# Reshaping a minibinder against a HicB antitoxin

The target is a HicB family protein from Parasutterella, the antitoxin component of a toxin-antitoxin system. The site spans several strands, their neighboring loops and a helical surface rich in acidic side chains. An 80-residue minibinder faces it with its second and third helices.

Target sequence: MEFSMFTYPAKITKDGDFFLVSFRDFYGNEPVTQGQTYEEALSMASDWLLSEATIALDDKEKLPKASPAKKGEVLIRMPLSAQIKLRLLYEMIDQSVSGSELARRMNIKRPSVQNIIKADHATKIDTLQRAFNALGKELVVELR

Starting binder: DEEAIKEIKEIIREILEIAKEEEDPKELLRIIAYAVFDFIRKFGDNFPLRRLLRKILKAYEKNPNDLEKFIEEVREILDQ

In silico complex, binder last:
Amino acid sequence: MEFSMFTYPAKITKDGDFFLVSFRDFYGNEPVTQGQTYEEALSMASDWLLSEATIALDDKEKLPKASPAKKGEVLIRMPLSAQIKLRLLYEMIDQSVSGSELARRMNIKRPSVQNIIKADHATKIDTLQRAFNALGKELVVELR
Amino acid sequence: DEEAIKEIKEIIREILEIAKEEEDPKELLRIIAYAVFDFIRKFGDNFPLRRLLRKILKAYEKNPNDLEKFIEEVREILDQ
């Protein structure tokens, strides 16, 4: 199975009393968080990745390209809602479409677009579909 | 909150003062990161703390082989 665009390999290494978490795709693989147990470190890795996605959405920047996992690494994912919002942001960036222009295409107010691409804002799926349609894309549903 | 950020900034300033004799920006970065991890564990995580560490990590990426420049950039971050 191929890696997902928003799924990142993490290395979890015991160091003294703690398990350090690093991601090869971020900050030169330097430790970014930790846990007291392996399971806590997995949870902290997920929380950390979501916080990076949140900041990327706030700053209107792409995350680093995700690498396939190497031996000894574990794949970390973020909630589907964050993935969809990042995908929307990436499409805006790729098409050079500003939040103001997207708002104009959708016939909504400019602050409403900022909420659409905020990780912690509950955005209706139909609203996300309208945003992708305004970019000439169609959001489709598949189950696997 | 605002008081927690001031406290961790002072801890990092002390680390920078002691670590002037470190030869490796990577080692200094790890000392700073461990202090932040310990602080988060004791007093709770929040986005200002994560943003602070993120800025320091970015400063390291810009100056991975220049200790004095790395320290200078971290000091600038702490003064914000």

Nothing here is measured in a lab: every structure and every outcome is a computed prediction. Each trial edits the parent sequence, meaning the best design so far, and only an improvement replaces it. All edits are to the binder.

## The contacts along both helices

Trial 1 is R50Y, in helix 3. Under this edit, the predicted interface becomes neither stronger nor weaker. The arginine hydrogen bonds to target S51 and the backbone of target D47, whereas tyrosine rests against target W48 and S51. Packing may compensate for the lost bonds. R50 stays.

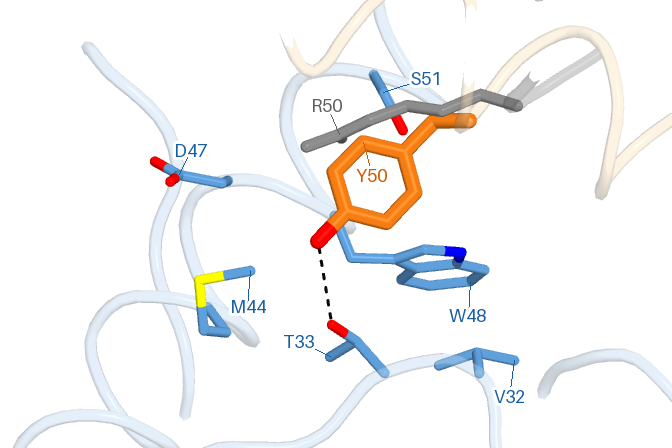
R50Y near target D47, W48 and S51, with the old side chain gray, the new one orange and target residues blue. Dashes in these pictures mark polar contacts in a single prediction; a bond that most other predictions lack is treated as absent in the text.

Trial 2 is R41L, in helix 2. On this prediction, binding would be about the same. Leucine lies against target F18 and Q36 just as arginine does, which suggests that the hydrocarbon part of the arginine does much of its work at this stage. The edit is set aside.

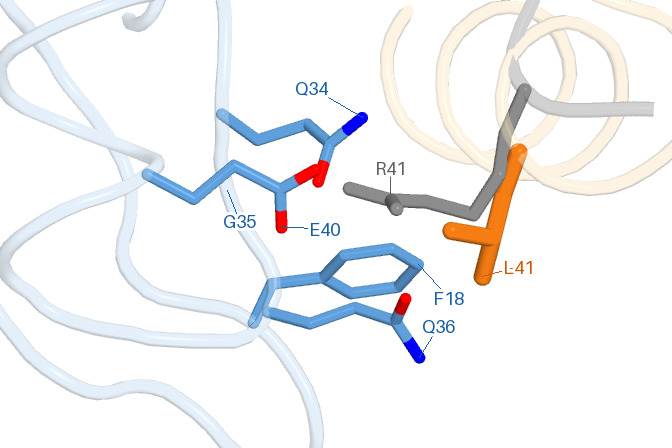
R41L beside target F18, Q34 and Q36.

Trial 3 pairs K26Q with R30K. The variant's predicted affinity seems to match that of the parent sequence, which stays. Both original helix 2 residues form salt bridges with E30 in a target loop. Glutamine substitutes a hydrogen bond and lysine hardly reaches it, so these charge pairs appear replaceable.

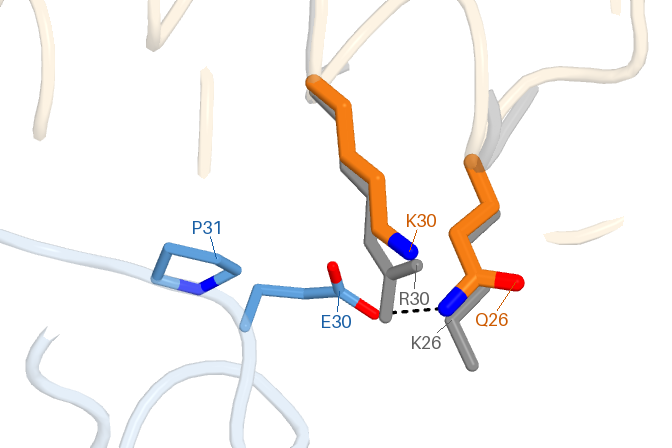
K26Q and R30K beside target E30 and P31.

Trial 4 is A33L, in helix 2. In the model, it renders the binder stickier toward the target. Alanine only grazes target P31, and leucine only grazes target E30 and P31, so direct contact explains little. The larger side chain may help settle its neighbors: binder R30 now leans on target P31, and binder R41 on target Q34. A33L joins the parent sequence.

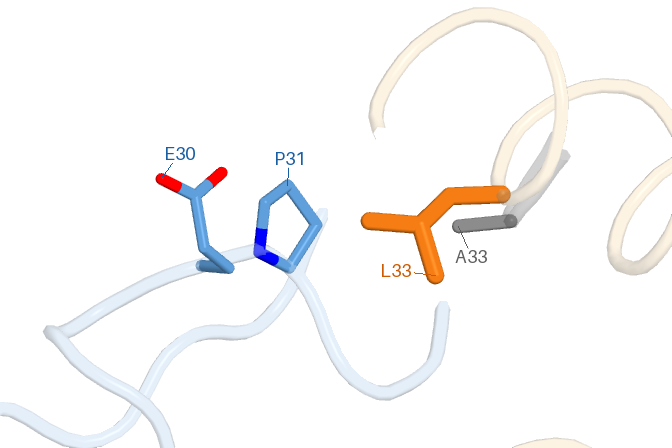
A33L next to target E30 and P31.

Trial 5 reverses a charge in helix 3 with E61K. Following this edit, the target is predicted to be bound worse than by the parent sequence. Both side chains touch target Y27, but only glutamate hydrogen bonds to its backbone. Lysine cannot accept such a bond, a plausible reason for the decline, though binder R41 also loses contact with target F18 and Q34. E61 stays.

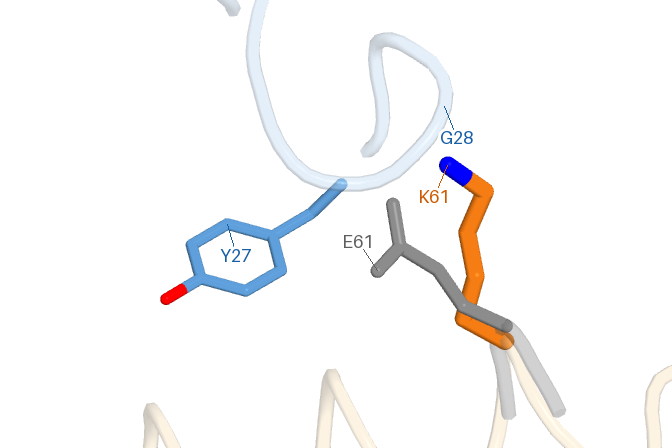
E61K beside target Y27 and G28.

## Facing the target's helices and strands

Trial 6 is F47M, in helix 3. Under this edit, the modelled interface becomes stronger. Phenylalanine sits against target T54 and I55, and methionine keeps both while adding target S51. A flexible, nonaromatic side chain may fit this helical surface more easily than a rigid ring. F47M is carried forward.

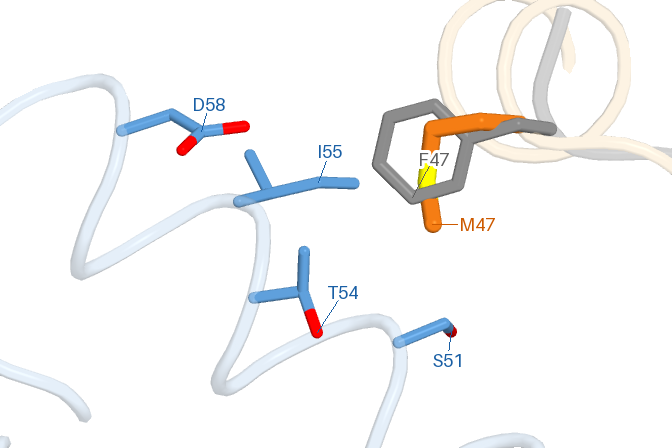
F47M against target S51, T54 and I55.

Trial 7 is R41H. On this prediction, it would make binding weaker, so R41 remains. Histidine still touches target Q36 but loses target F18. Leucine keeps both in trial 2 at no apparent cost, so the trouble may be histidine's fit against F18 more than the missing charge.

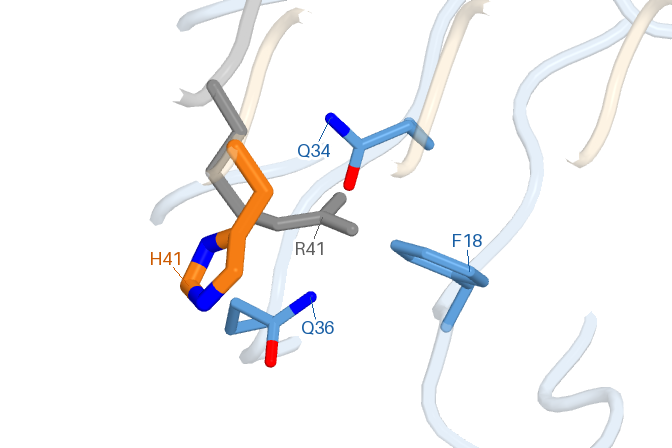
R41H beside target F18, Q34 and Q36.

Trial 8 is R54L, in helix 3. This variant's predicted affinity appears far lower than that of the parent sequence. Arginine hydrogen bonds to target Y27 and forms salt bridges with the target's E52 and E61. Leucine touches target W48, E52 and I55 but can offer no polar bond, probably leaving the acidic E52 covered without a partner. The edit is dropped.

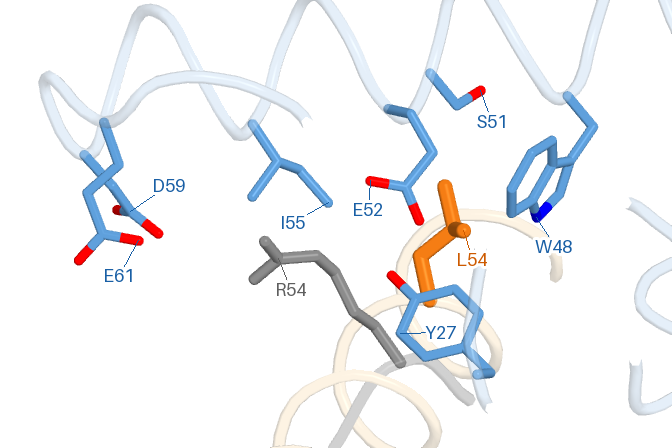
R54L among target Y27, W48, E52, I55 and E61.

Trial 9 is F37Q, in helix 2. In the model, it leaves the binder much less sticky. Phenylalanine lies across target P31, V32, T33 and Q34. Glutamine gains a hydrogen bond to the backbone of V32, but its packing shrinks to T33 and Q34. That bond apparently cannot replace a broad ring laid over the strand, and F37 is retained.

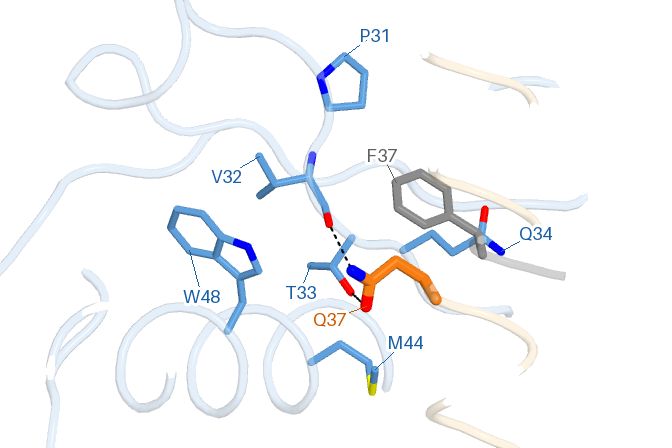
F37Q along target P31, V32, T33 and Q34.

Trial 10 is M47L. Following this edit, the target is expected to be bound about as well as before. Leucine keeps the contact with target I55 while giving up target S51 and T54. Methionine's advantage over phenylalanine may therefore owe more to its nonaromatic shape than to its wider contact. M47 stays.

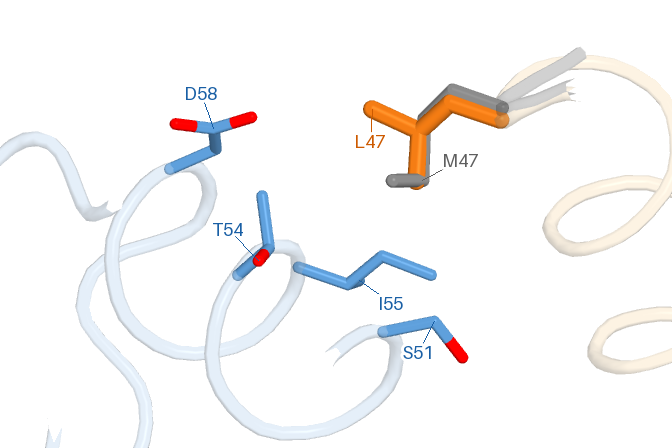
M47L against target S51, T54 and I55.

Trial 11 combines F37M and R51F. Under these edits, the predicted interface becomes far weaker. Methionine touches the same stretch as the ring, target P31 through Q34. In helix 3, phenylalanine forfeits the arginine's salt bridges with target D58 and D59 and only brushes target I55. Losing the ring, the charge pairs or both could be responsible, and neither edit is kept.

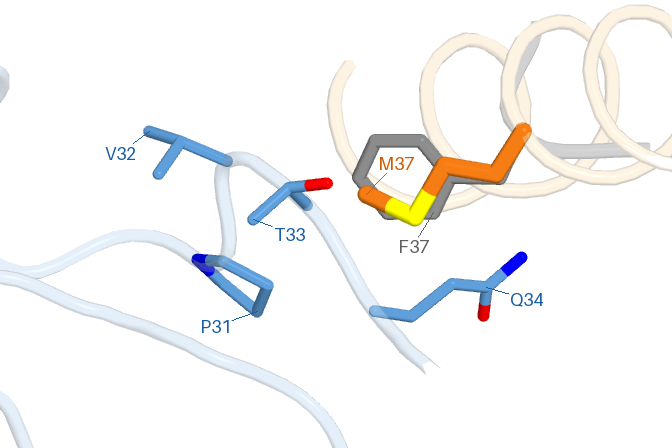
F37M along target P31, V32, T33 and Q34.

## Around the target's Y27 to P31 loop

Trial 12 combines R30L and L33Y. On this prediction, binding would be far weaker. In the parent sequence, binder R30 forms a salt bridge with target E30, and both edited positions touch target P31. The variant cannot be placed reliably on the target, so there are no new contacts to explain the result or separate the edits. Both are discarded.

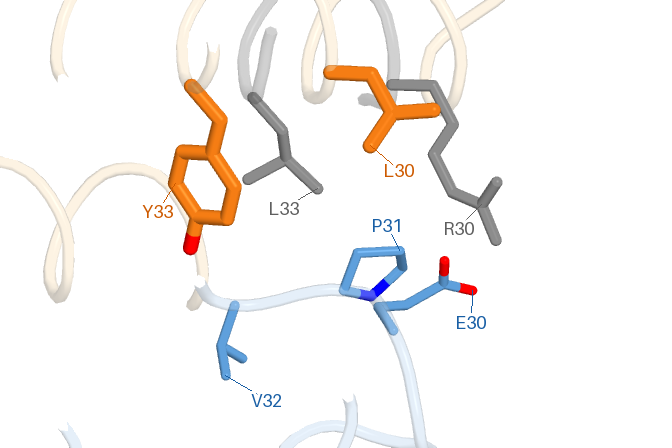
R30L and L33Y with target E30, P31 and V32.

Trial 13 is R54H. The variant's computed affinity seems higher than that of the parent sequence. Histidine gives up the arginine's salt bridges, yet hydrogen bonds to target Y27 and E52 and still rests on target I55. Set beside the leucine result, this suggests that the site needs a polar partner, which a compact side chain can supply. R54H is carried forward.

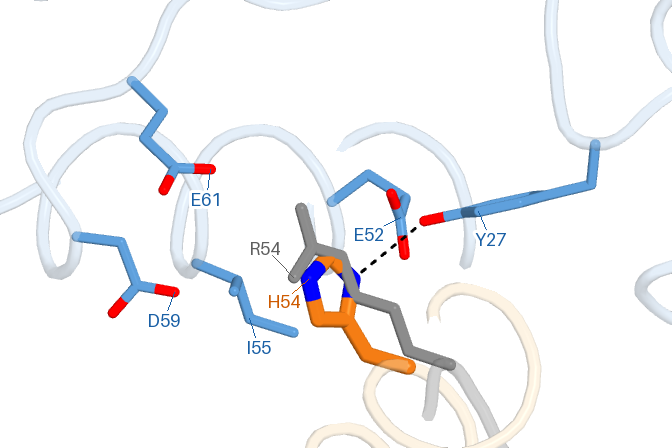
R54H among target Y27, E52 and I55.

Trial 14 is L57M, a turn further along helix 3. In the model, it makes the binder no more or less sticky. Both side chains lie against target Y27, and either seems to give that ring an adequate hydrophobic neighbor. L57 stays.

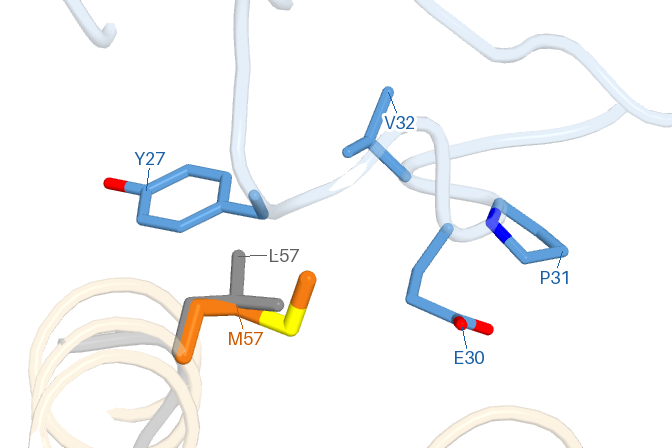
L57M near target Y27, E30, P31 and V32.

Trial 15 is H54T. Following this edit, the target is predicted to be bound as well as by the parent sequence. Threonine loses the hydrogen bond to target Y27 but keeps the one to target E52, along with contact with target I55. A polar bond to E52 is thus shared by arginine, histidine and threonine, and missing with leucine. H54 remains.

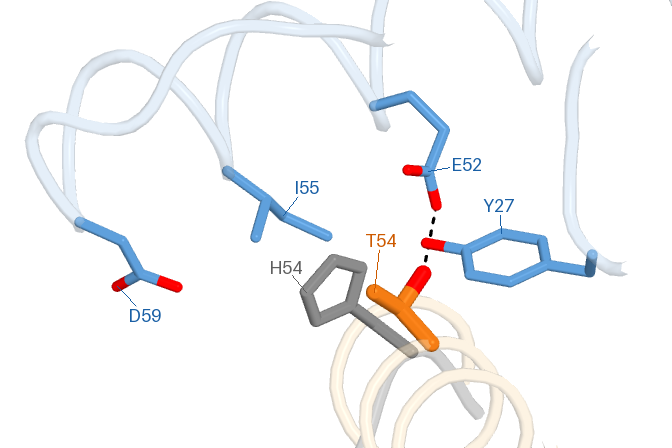
H54T among target Y27, E52 and I55.

Trial 16 pairs K26G with L33H. Under these edits, the modelled interface holds about the same strength. Glycine removes the lysine's salt bridge with target E30. Histidine, replacing a leucine that only skims target P31, lies along target P31, V32 and T33 and hydrogen bonds to Q34. A loss and a gain may cancel, or both may matter little. Neither edit is kept.

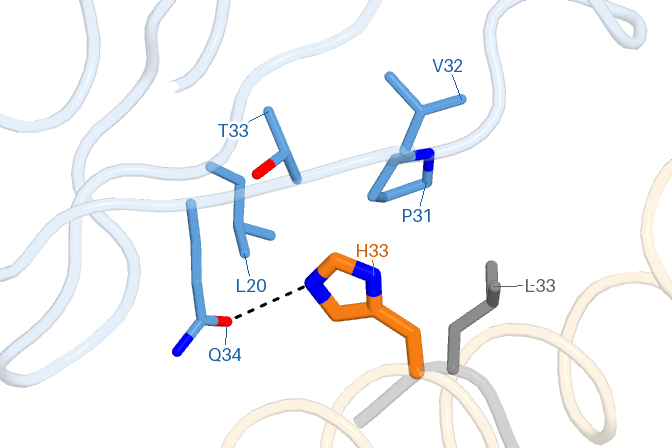
L33H along target P31, V32, T33 and Q34.

## Where strand meets helix on the target

Trial 17 is F37Y. On this prediction, it would make binding stronger. Tyrosine keeps a ring over target V32, T33 and Q34, trades target P31 for M44, and hydrogen bonds to T33 and the backbone of V32. Unlike glutamine, it adds polar bonds while preserving the aromatic surface, a likely reason for the gain. Binder R41 also picks up a salt bridge with target E40. F37Y joins the parent sequence.

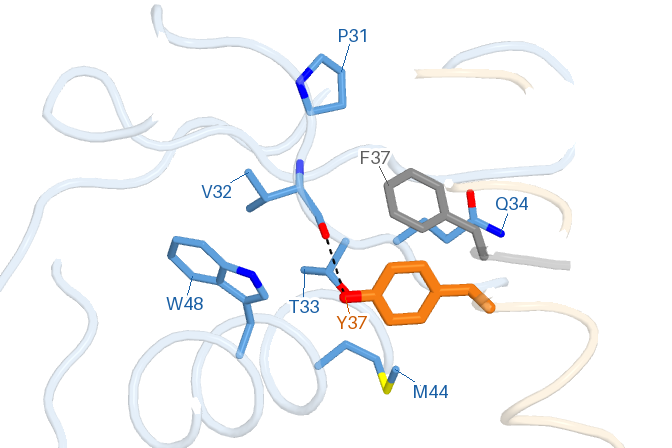
F37Y beside target V32, T33, Q34 and M44.

Trial 18 tries R50Y on the current parent sequence. Its predicted affinity again seems unchanged. Arginine now touches only target S51, while tyrosine also covers target D47 and W48. Meanwhile, binder Y37 shifts its hydrogen bonds to target E40 and the backbone of target Q34. The wider contact brings no evident benefit, and R50 stays.

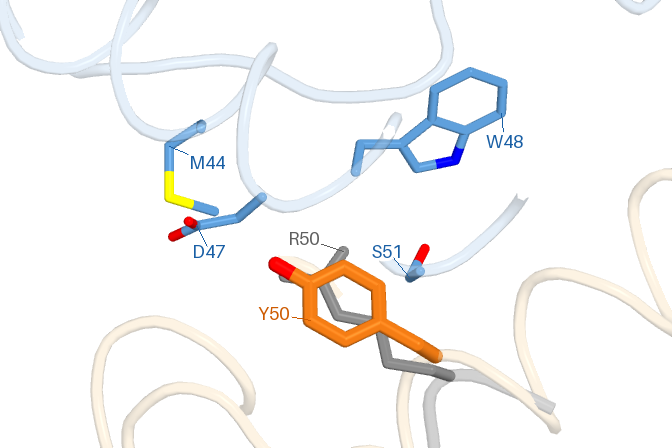
R50Y near target M44, D47, W48 and S51.

Trial 19 combines Y34F in helix 2 with L53Q in helix 3. In the model, the pair renders the binder stickier, and both edits are kept. Their own contacts do not explain why: position 34 still sits against target F18 and Q34, and position 53 still only grazes target V32 and W48. The change shows up at binder Y37, which exchanges its bonds to target V32 and T33 for one to the backbone of target Q36, and gains contact with target F18 and G35. The benefit may be indirect, and neither edit can be credited alone.

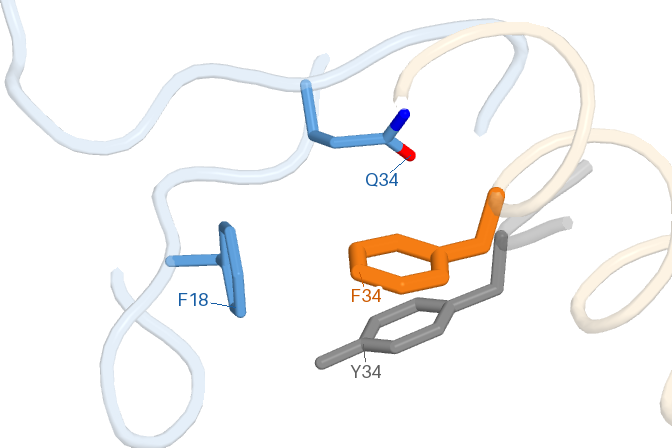
Y34F beside target F18 and Q34.

## The whole interface

The best design overall carries A33L, Y34F, F37Y, F47M, L53Q and R54H, and is predicted to bind far better than the starting binder.

Final binder: DEEAIKEIKEIIREILEIAKEEEDPKELLRIILFAVYDFIRKFGDNMPLRRLQHKILKAYEKNPNDLEKFIEEVREILDQ

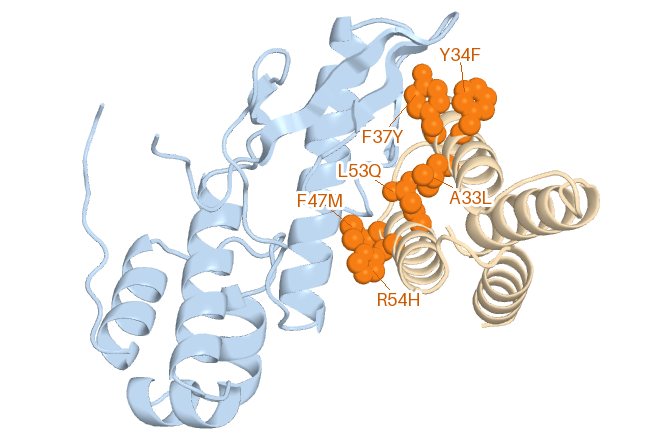
The final complex, with the target pale blue, the binder pale orange and side chains that differ from the start as orange spheres.

On the binder's helix 2, the predictions favor an aromatic ring at position 37 over the target's strands, with tyrosine the best of those tried. Leucine is preferred to alanine at 33. Arginine suits 41, where it ends up paired with target E40, although leucine does as well in the starting design. Phenylalanine at 34 has support only together with glutamine at 53.

On helix 3, they favor methionine or leucine at 47 against target I55, and a compact polar residue at 54, histidine or threonine, that can hydrogen bond to target E52. Target Y27 is suited by leucine or methionine at binder position 57 and glutamate at 61. Positions 26 and 50 appear tolerant of the replacements tried.

The predictions argue most strongly against leucine at 54 and glutamine at 37, and also against histidine at 41 and lysine at 61. F37M with R51F and R30L with L33Y are best avoided as pairs, which makes it prudent to keep the binder's R51 facing the target's acidic D58 and D59. Overall, they favor a binder that covers the target's strand with a ring and gives its acidic helical surface polar partners.